Scientist: The starting design is a nanobody against KhpA, an RNA-binding protein from Candidatus Levybacteria.

The target sequence is MKDKLVTLVKSIVEQEDKVEVEESSEGGVVNLTIKVDPEEIGKVIGKGGKVIKSLRNVMKIAAMKQNIKVFVNLAENPQ

The nanobody sequence is QVQLVESGGGLVQPGRSLRLSCAASGYLFRYWNMAWYRQAPGKQRELVASIDFDGDTAYADSVKGRFTISRDNGKNTVYLQMNSLKPEDTAVYYCNVNMSEYWGQGTQVTVSS

Structure prediction before any mutation:
Amino acid sequence: MKDKLVTLVKSIVEQEDKVEVEESSEGGVVNLTIKVDPEEIGKVIGKGGKVIKSLRNVMKIAAMKQNIKVFVNLAENPQ
Amino acid sequence: QVQLVESGGGLVQPGRSLRLSCAASGYLFRYWNMAWYRQAPGKQRELVASIDFDGDTAYADSVKGRFTISRDNGKNTVYLQMNSLKPEDTAVYYCNVNMSEYWGQGTQVTVSS
């Protein structure tokens, strides 16, 4: 799951070397947390959230093949 | 810029209900995933319930059927409705954003006769 999401995010941003995805599993849910250069968070969200919603939908479809539930998080420093 | 304020905790008898609220400030709230965690004395903090930005939810096995997480993006608020409370639900409850390491002060829930 994590490697697929890394690949997708790298195709969206310029600073590919700053892309990280953290994976954790709790209560039967796999959480994938995207980290990117803070200046490129807007690219990952996209207009009206279209990019992040597309990433979420693709990852949910991939997770269904493995009978798991996935949440895609976008790491944003709440400062 | 971002603040998380938990409220709604208290002392209640077993079998009763409480509703926790987490008020969040921030212009990107509708893109945030939110969660409730709890920590009982002498135990590690554990995930209780989570809700993604589209409203999909997940629950720990110990609370399924009793607790309901929900969100109101218009009020930048996430809720935890806790029904059929048990003494083992006694803990400090924390809300969390985007699986971050950023934690508020929490709200105490005590279930006792």

How does it sit?

Colleague: Every structure and outcome here comes from a prediction model, so real binding may differ. Numbering is sequential along each chain, with no antibody scheme.

The binder's CDR2 sets Asp52, Asp54 and Asp56 against the target's basic Arg56, Lys60 and Lys69, while Phe53 lies on the helix bearing Arg56. In CDR1, Tyr31 rests on target Ile45 and Gly49. Binder Asn33 and, in CDR3, Asn98 hydrogen-bond to the target strand running from Phe71 to Leu74.

Scientist: What happens with S50N and D52N together?

Colleague: The mutant underperforms the starting design in silico. Both CDR2 residues lie against target Phe71, and Asp52 also forms salt bridges with target Arg56 and Lys60. The mutant has no reliable pose. Losing the charge is a plausible cause, but the two substitutions cannot be separated.

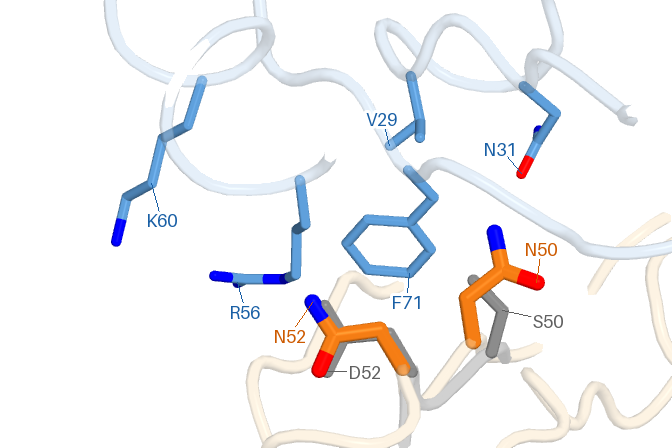
S50N and D52N near target Arg56, Lys60 and Phe71, with old side chains gray, new ones orange and target residues blue. Only one of the repeated predictions is pictured each time, with dashes for its possible hydrogen bonds; the text follows the consensus of the predictions, so the two can differ.

Scientist: And D52T alone?

Colleague: It is predicted to destabilize the complex greatly. Threonine is neutral and branched, so it cannot replace aspartate's salt bridges, which may be why the binder's placement becomes uncertain.

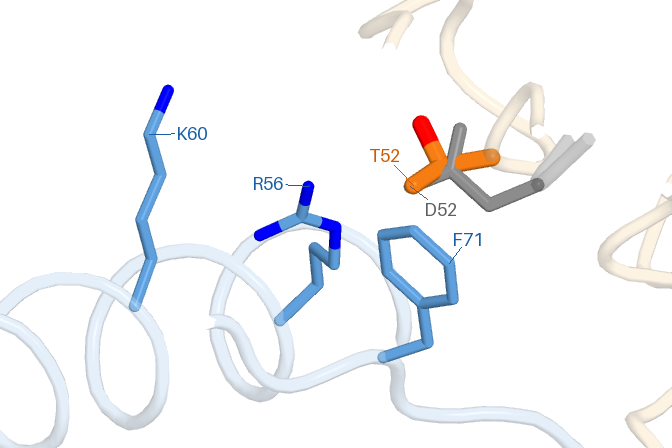
D52T beside target Arg56, Lys60 and Phe71.

Scientist: What about D52E?

Colleague: That underperforms by a wide margin in silico, with no dependable pose. The charge survives, but the side chain is a carbon longer. I infer that pairing with target Arg56 and Lys60 while fitting against Phe71 takes the right reach too.

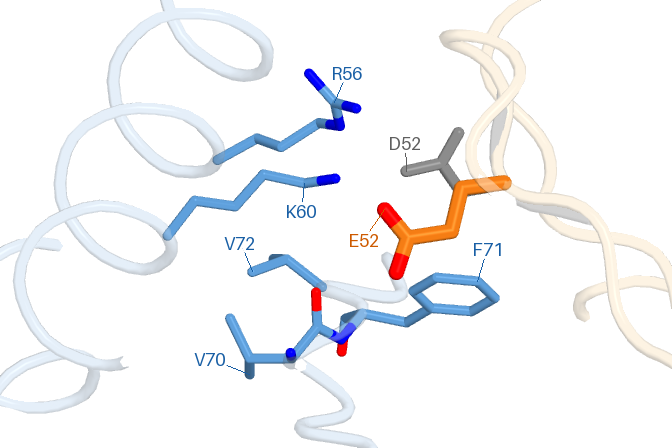
D52E laid onto the earlier pose, near target Arg56, Lys60 and Phe71.

Scientist: How does D52Y with N98T fare?

Colleague: The prediction is a strongly destabilized complex, with no settled arrangement. Tyrosine puts a bulky neutral ring in the aspartate's place, and threonine replaces the amide that bonds to the backbone of target Leu74. Either could contribute.

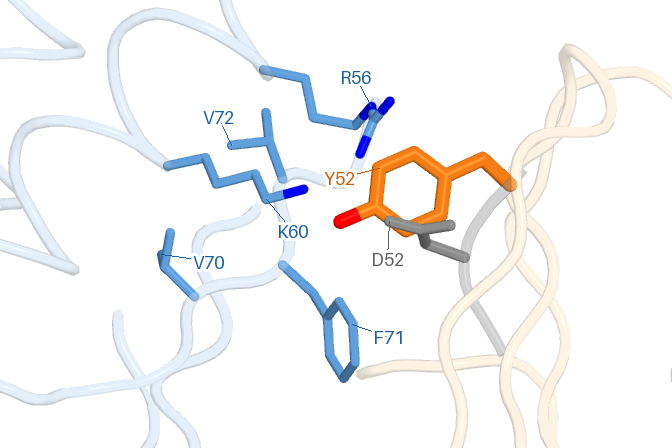
D52Y near target Arg56, Lys60 and Phe71.

Scientist: What does N33Y do in CDR1?

Colleague: It underperforms in silico. Asn33 sits close against the target strand, hydrogen-bonding to the Val72 backbone and to Asn73. The mutant cannot be placed reliably, perhaps because there is too little room for a ring.

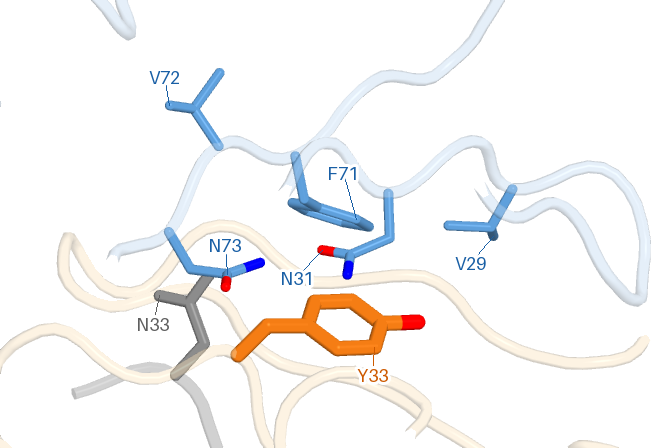
N33Y beside target Phe71, Val72 and Asn73.

Scientist: And D52R?

Colleague: Marked destabilization is predicted, and the pose is uncertain. A long, positive side chain would probably repel target Arg56 and Lys60, the residues that aspartate attracts.

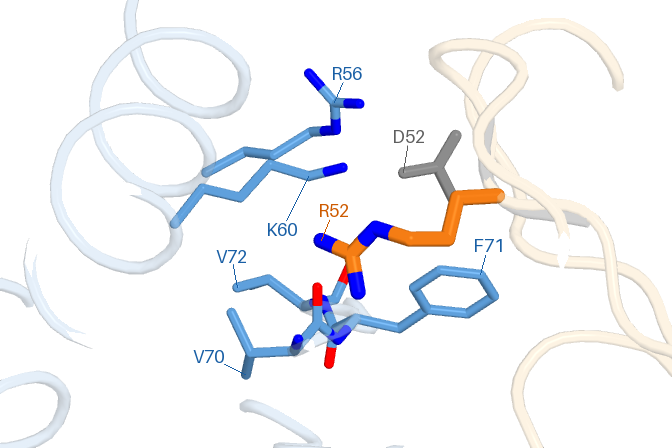
D52R laid onto the earlier pose, near target Arg56, Lys60 and Phe71.

Scientist: What about N33D with A58G?

Colleague: In silico the pair badly underperforms, leaving no trustworthy pose. Aspartate lacks the hydrogen-bond donor that Asn33 offers the target strand, and glycine removes the CDR2 methyl group resting on target Val29. Their shares of the loss are unclear.

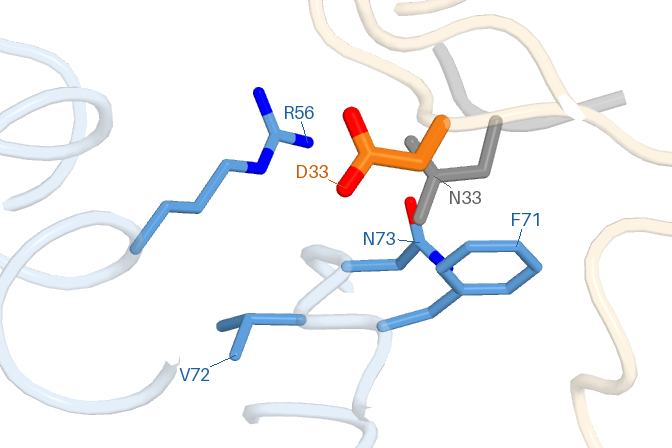
N33D near target Phe71, Val72 and Asn73.

Scientist: And Y27F with N33G?

Colleague: This mutant outperforms the starting design in silico and becomes the running best. In CDR1, Tyr27 has no steady contact, and its replacement only grazes target Pro78. Gly33 gives up asparagine's side-chain bonds but bonds to target Asn73 through its own backbone.

Binder Tyr31 gains a backbone-to-backbone hydrogen bond with target Leu74 and packs on Ile52, while binder Trp32 reaches target Thr33. The binder loses the Asn98 bond to Leu74 and the Gln1 contact with target Gln79. Glycine may let the loop settle closer to the strand, though neither substitution can be credited alone.

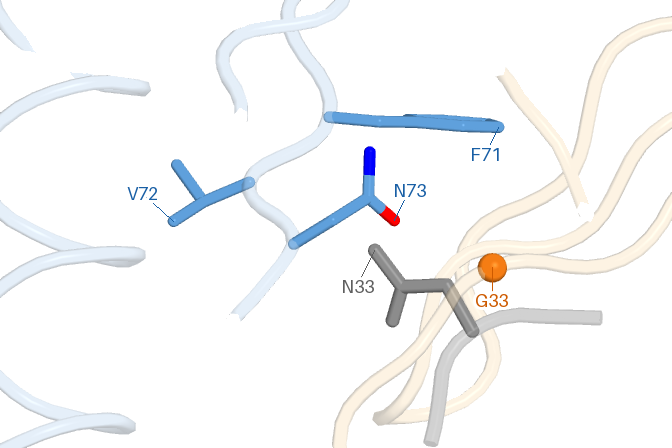
N33G beside target Phe71, Val72 and Asn73.

Scientist: With both carried forward, what does D56G do?

Colleague: It is expected to destabilize the complex severely. Binder Asp56 bridges target Lys60 and Lys69 and lies on Phe71. Glycine can do neither and may loosen CDR2, which would fit the lack of a reliable pose.

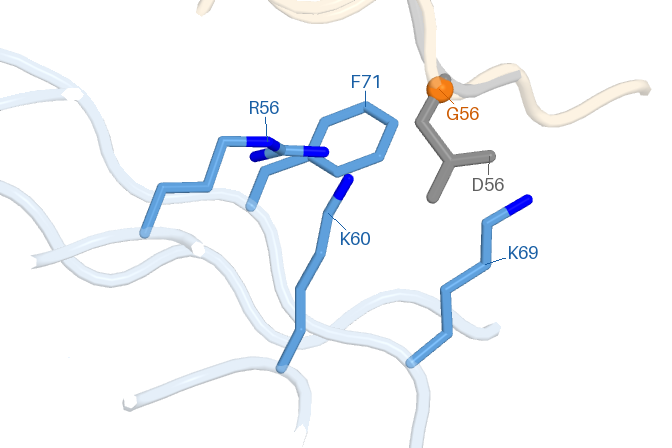
D56G near target Lys60, Lys69 and Phe71.

Scientist: What about W32V?

Colleague: Valine is predicted to stabilize the complex, making this the running best. Trp32 spreads across target Thr33, Asn73, Leu74 and Ala75, whereas valine touches just Asn73. However, binder Asn98 now packs on Asn73 and hydrogen-bonds to both it and Thr33. Removing the large ring may give CDR3 access to those polar partners.

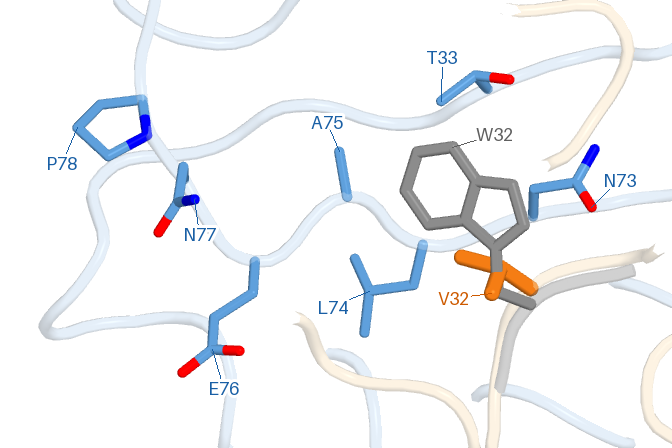
W32V near target Thr33, Asn73, Leu74 and Ala75.

Scientist: Keeping Val32, how does F27L compare?

Colleague: It underperforms the running best in silico. Phe27 only brushes target Glu76, and leucine makes no lasting contact. So small a difference doesn't readily explain the result; the ring might help shape CDR1.

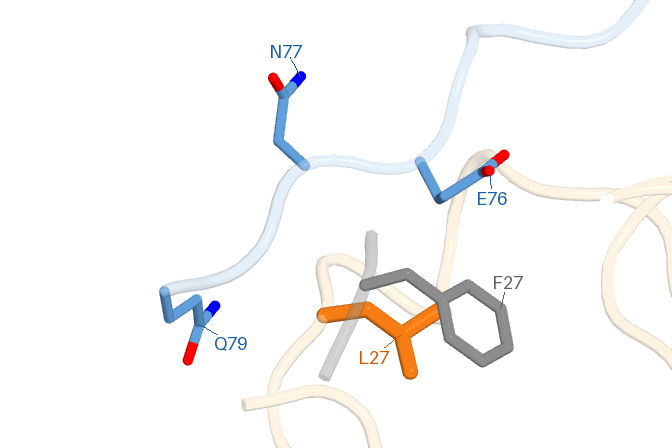
F27L near target Glu76, Asn77 and Gln79.

Scientist: And D52S with N98D?

Colleague: A large destabilization is predicted, with no clear pose. Serine cannot form the salt bridges to target Arg56 and Lys60. Aspartate at binder position 98 puts a charge where a neutral amide meets target Asn31, Thr33 and Asn73. Other substitutions at binder position 52 make serine a suspect, but both may matter.

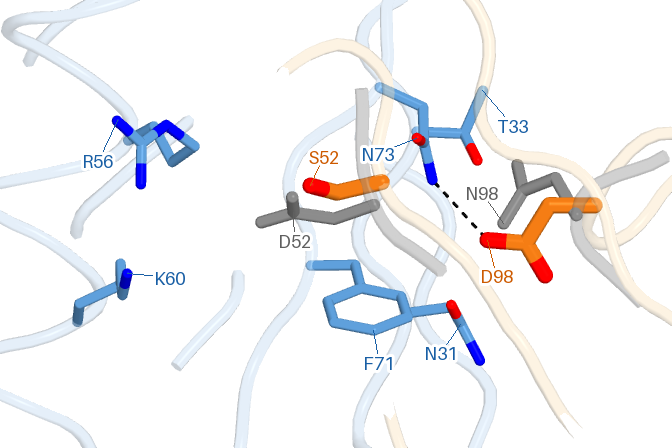
D52S and N98D with target Asn31, Thr33, Arg56, Lys60, Phe71 and Asn73.

Scientist: What does A58G do by itself?

Colleague: It underperforms in silico. Ala58 lightly touches target Val29, Lys69 and Phe71, and glycine keeps only a faint contact with Phe71. The methyl group may fill a small gap or keep the backbone steadier.

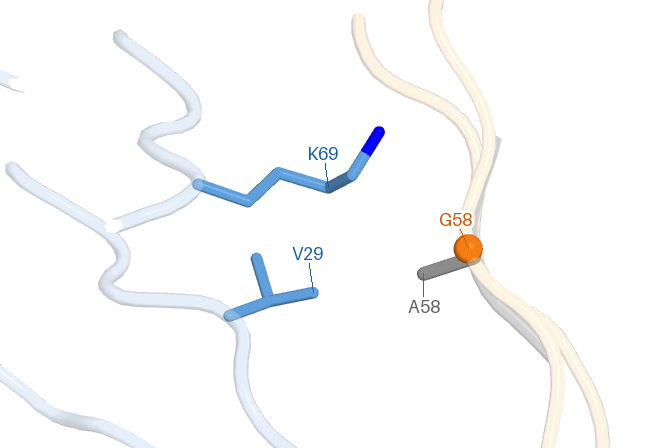
A58G near target Val29 and Lys69.

Scientist: How about D56L?

Colleague: Leucine is predicted to destabilize the complex substantially. It still packs on target Phe71, but the salt bridges to Lys60 and Lys69 disappear, and binder Asp52 loses its own bridge to Lys60. Packing alone seems insufficient, and the two aspartates may support each other.

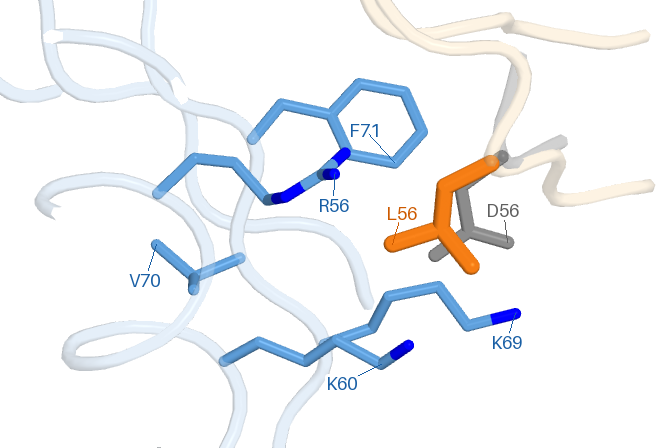
D56L beside target Lys60, Lys69 and Phe71.

Scientist: And V32R?

Colleague: It outperforms the running best in silico and takes its place. Arginine packs on target Asn73 as valine does, without forming a salt bridge. Binder Asn98 loses its hold on target Thr33 and Asn73, while binder Met99 gains packing on Glu22, Glu23 and Ser24 in another target strand. The benefit may therefore come indirectly, through CDR3.

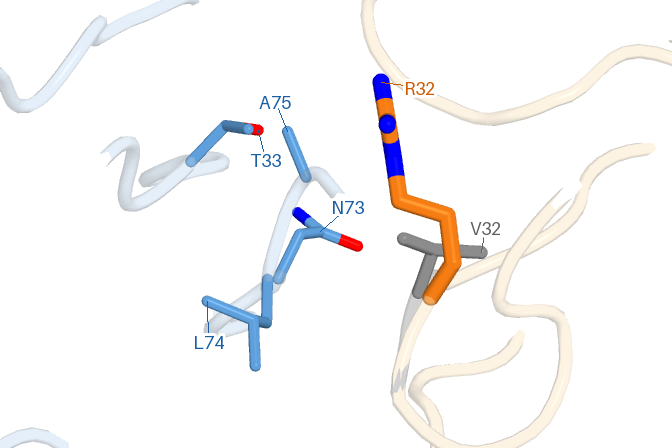
V32R near target Thr33, Asn73, Leu74 and Ala75.

Scientist: With Arg32 retained, what about L28R?

Colleague: The model predicts that it destabilizes the complex. In CDR1, Leu28 lies on target Leu74 and Glu76, whereas arginine meets Ile41. The binder gains some contacts: Phe27 packs on Glu76, Tyr31 packs on Leu74, and Arg32 forms a salt bridge with Glu76. But Met99 comes away from target Glu22, Glu23 and Thr33. The lost leucine and methionine packing apparently outweighs those gains.

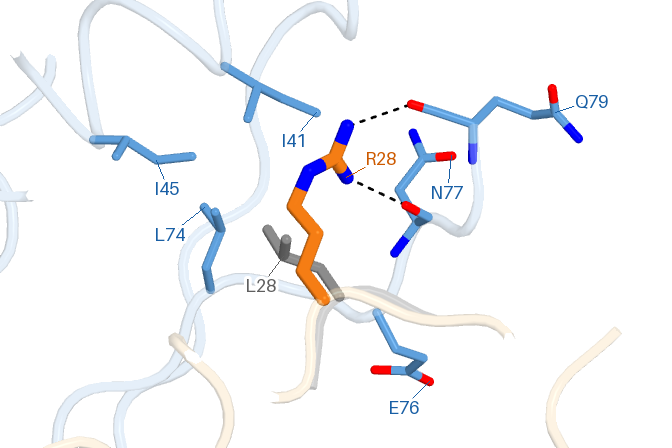
L28R near target Ile41, Leu74 and Glu76.

Scientist: And R32Q?

Colleague: Glutamine underperforms arginine in silico. It only skims target Asn73, Leu74 and Ala75. Binder Asn98 regains its bonds to target Thr33 and Asn73 but loses one to Asn31, and Met99 leaves target Glu22 and Glu23. This again suggests that binder position 32 influences how CDR3 lies.

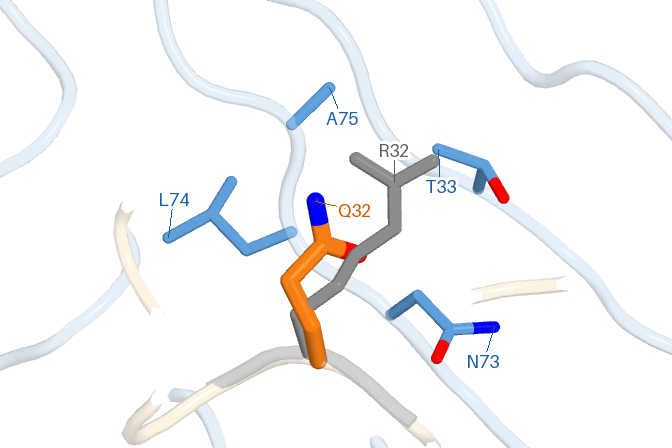
R32Q near target Thr33, Asn73, Leu74 and Ala75.

Scientist: Which design comes out best overall?

Colleague: The one carrying Y27F, W32R and N33G. It far outperforms the starting design in silico, and its interface is predicted with confidence.

Its sequence is QVQLVESGGGLVQPGRSLRLSCAASGFLFRYRGMAWYRQAPGKQRELVASIDFDGDTAYADSVKGRFTISRDNGKNTVYLQMNSLKPEDTAVYYCNVNMSEYWGQGTQVTVSS

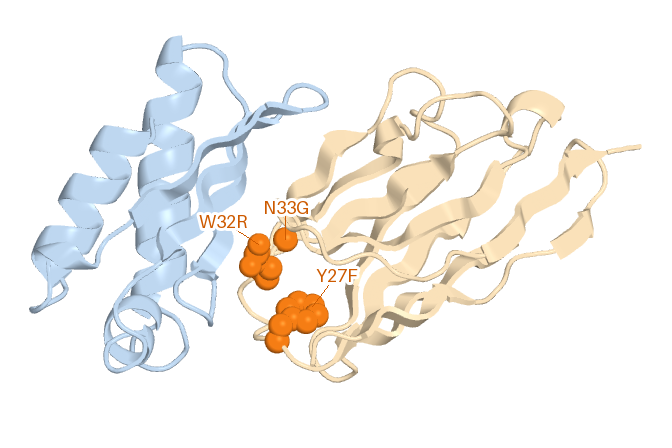
The final complex, with the target pale blue, the binder pale orange and side chains that differ from the start as orange spheres.

Scientist: So what does this target want from a binder?

Colleague: The predictions favor short, acidic side chains facing target Arg56, Lys60 and Lys69, above all binder Asp52 and Asp56, with Ala58 kept nearby. Binder Asp54 and the rings of Tyr31 and Phe53 also engage the target's helices, though no mutant tests them.

Along the target strand at Asn73 and Leu74, they favor backbone hydrogen bonds from Tyr31 and Gly33, with leucine at binder position 28 and phenylalanine over leucine at 27. Arginine does best at 32, accompanied by Asn98 bonding to target Asn31 and Met99 packing broadly across the sheet.

They argue against neutralizing either tested aspartate, lengthening or reversing the charge of Asp52, putting a bulky ring at binder position 33, and gaining a salt bridge at the expense of the Leu28 and Met99 packing.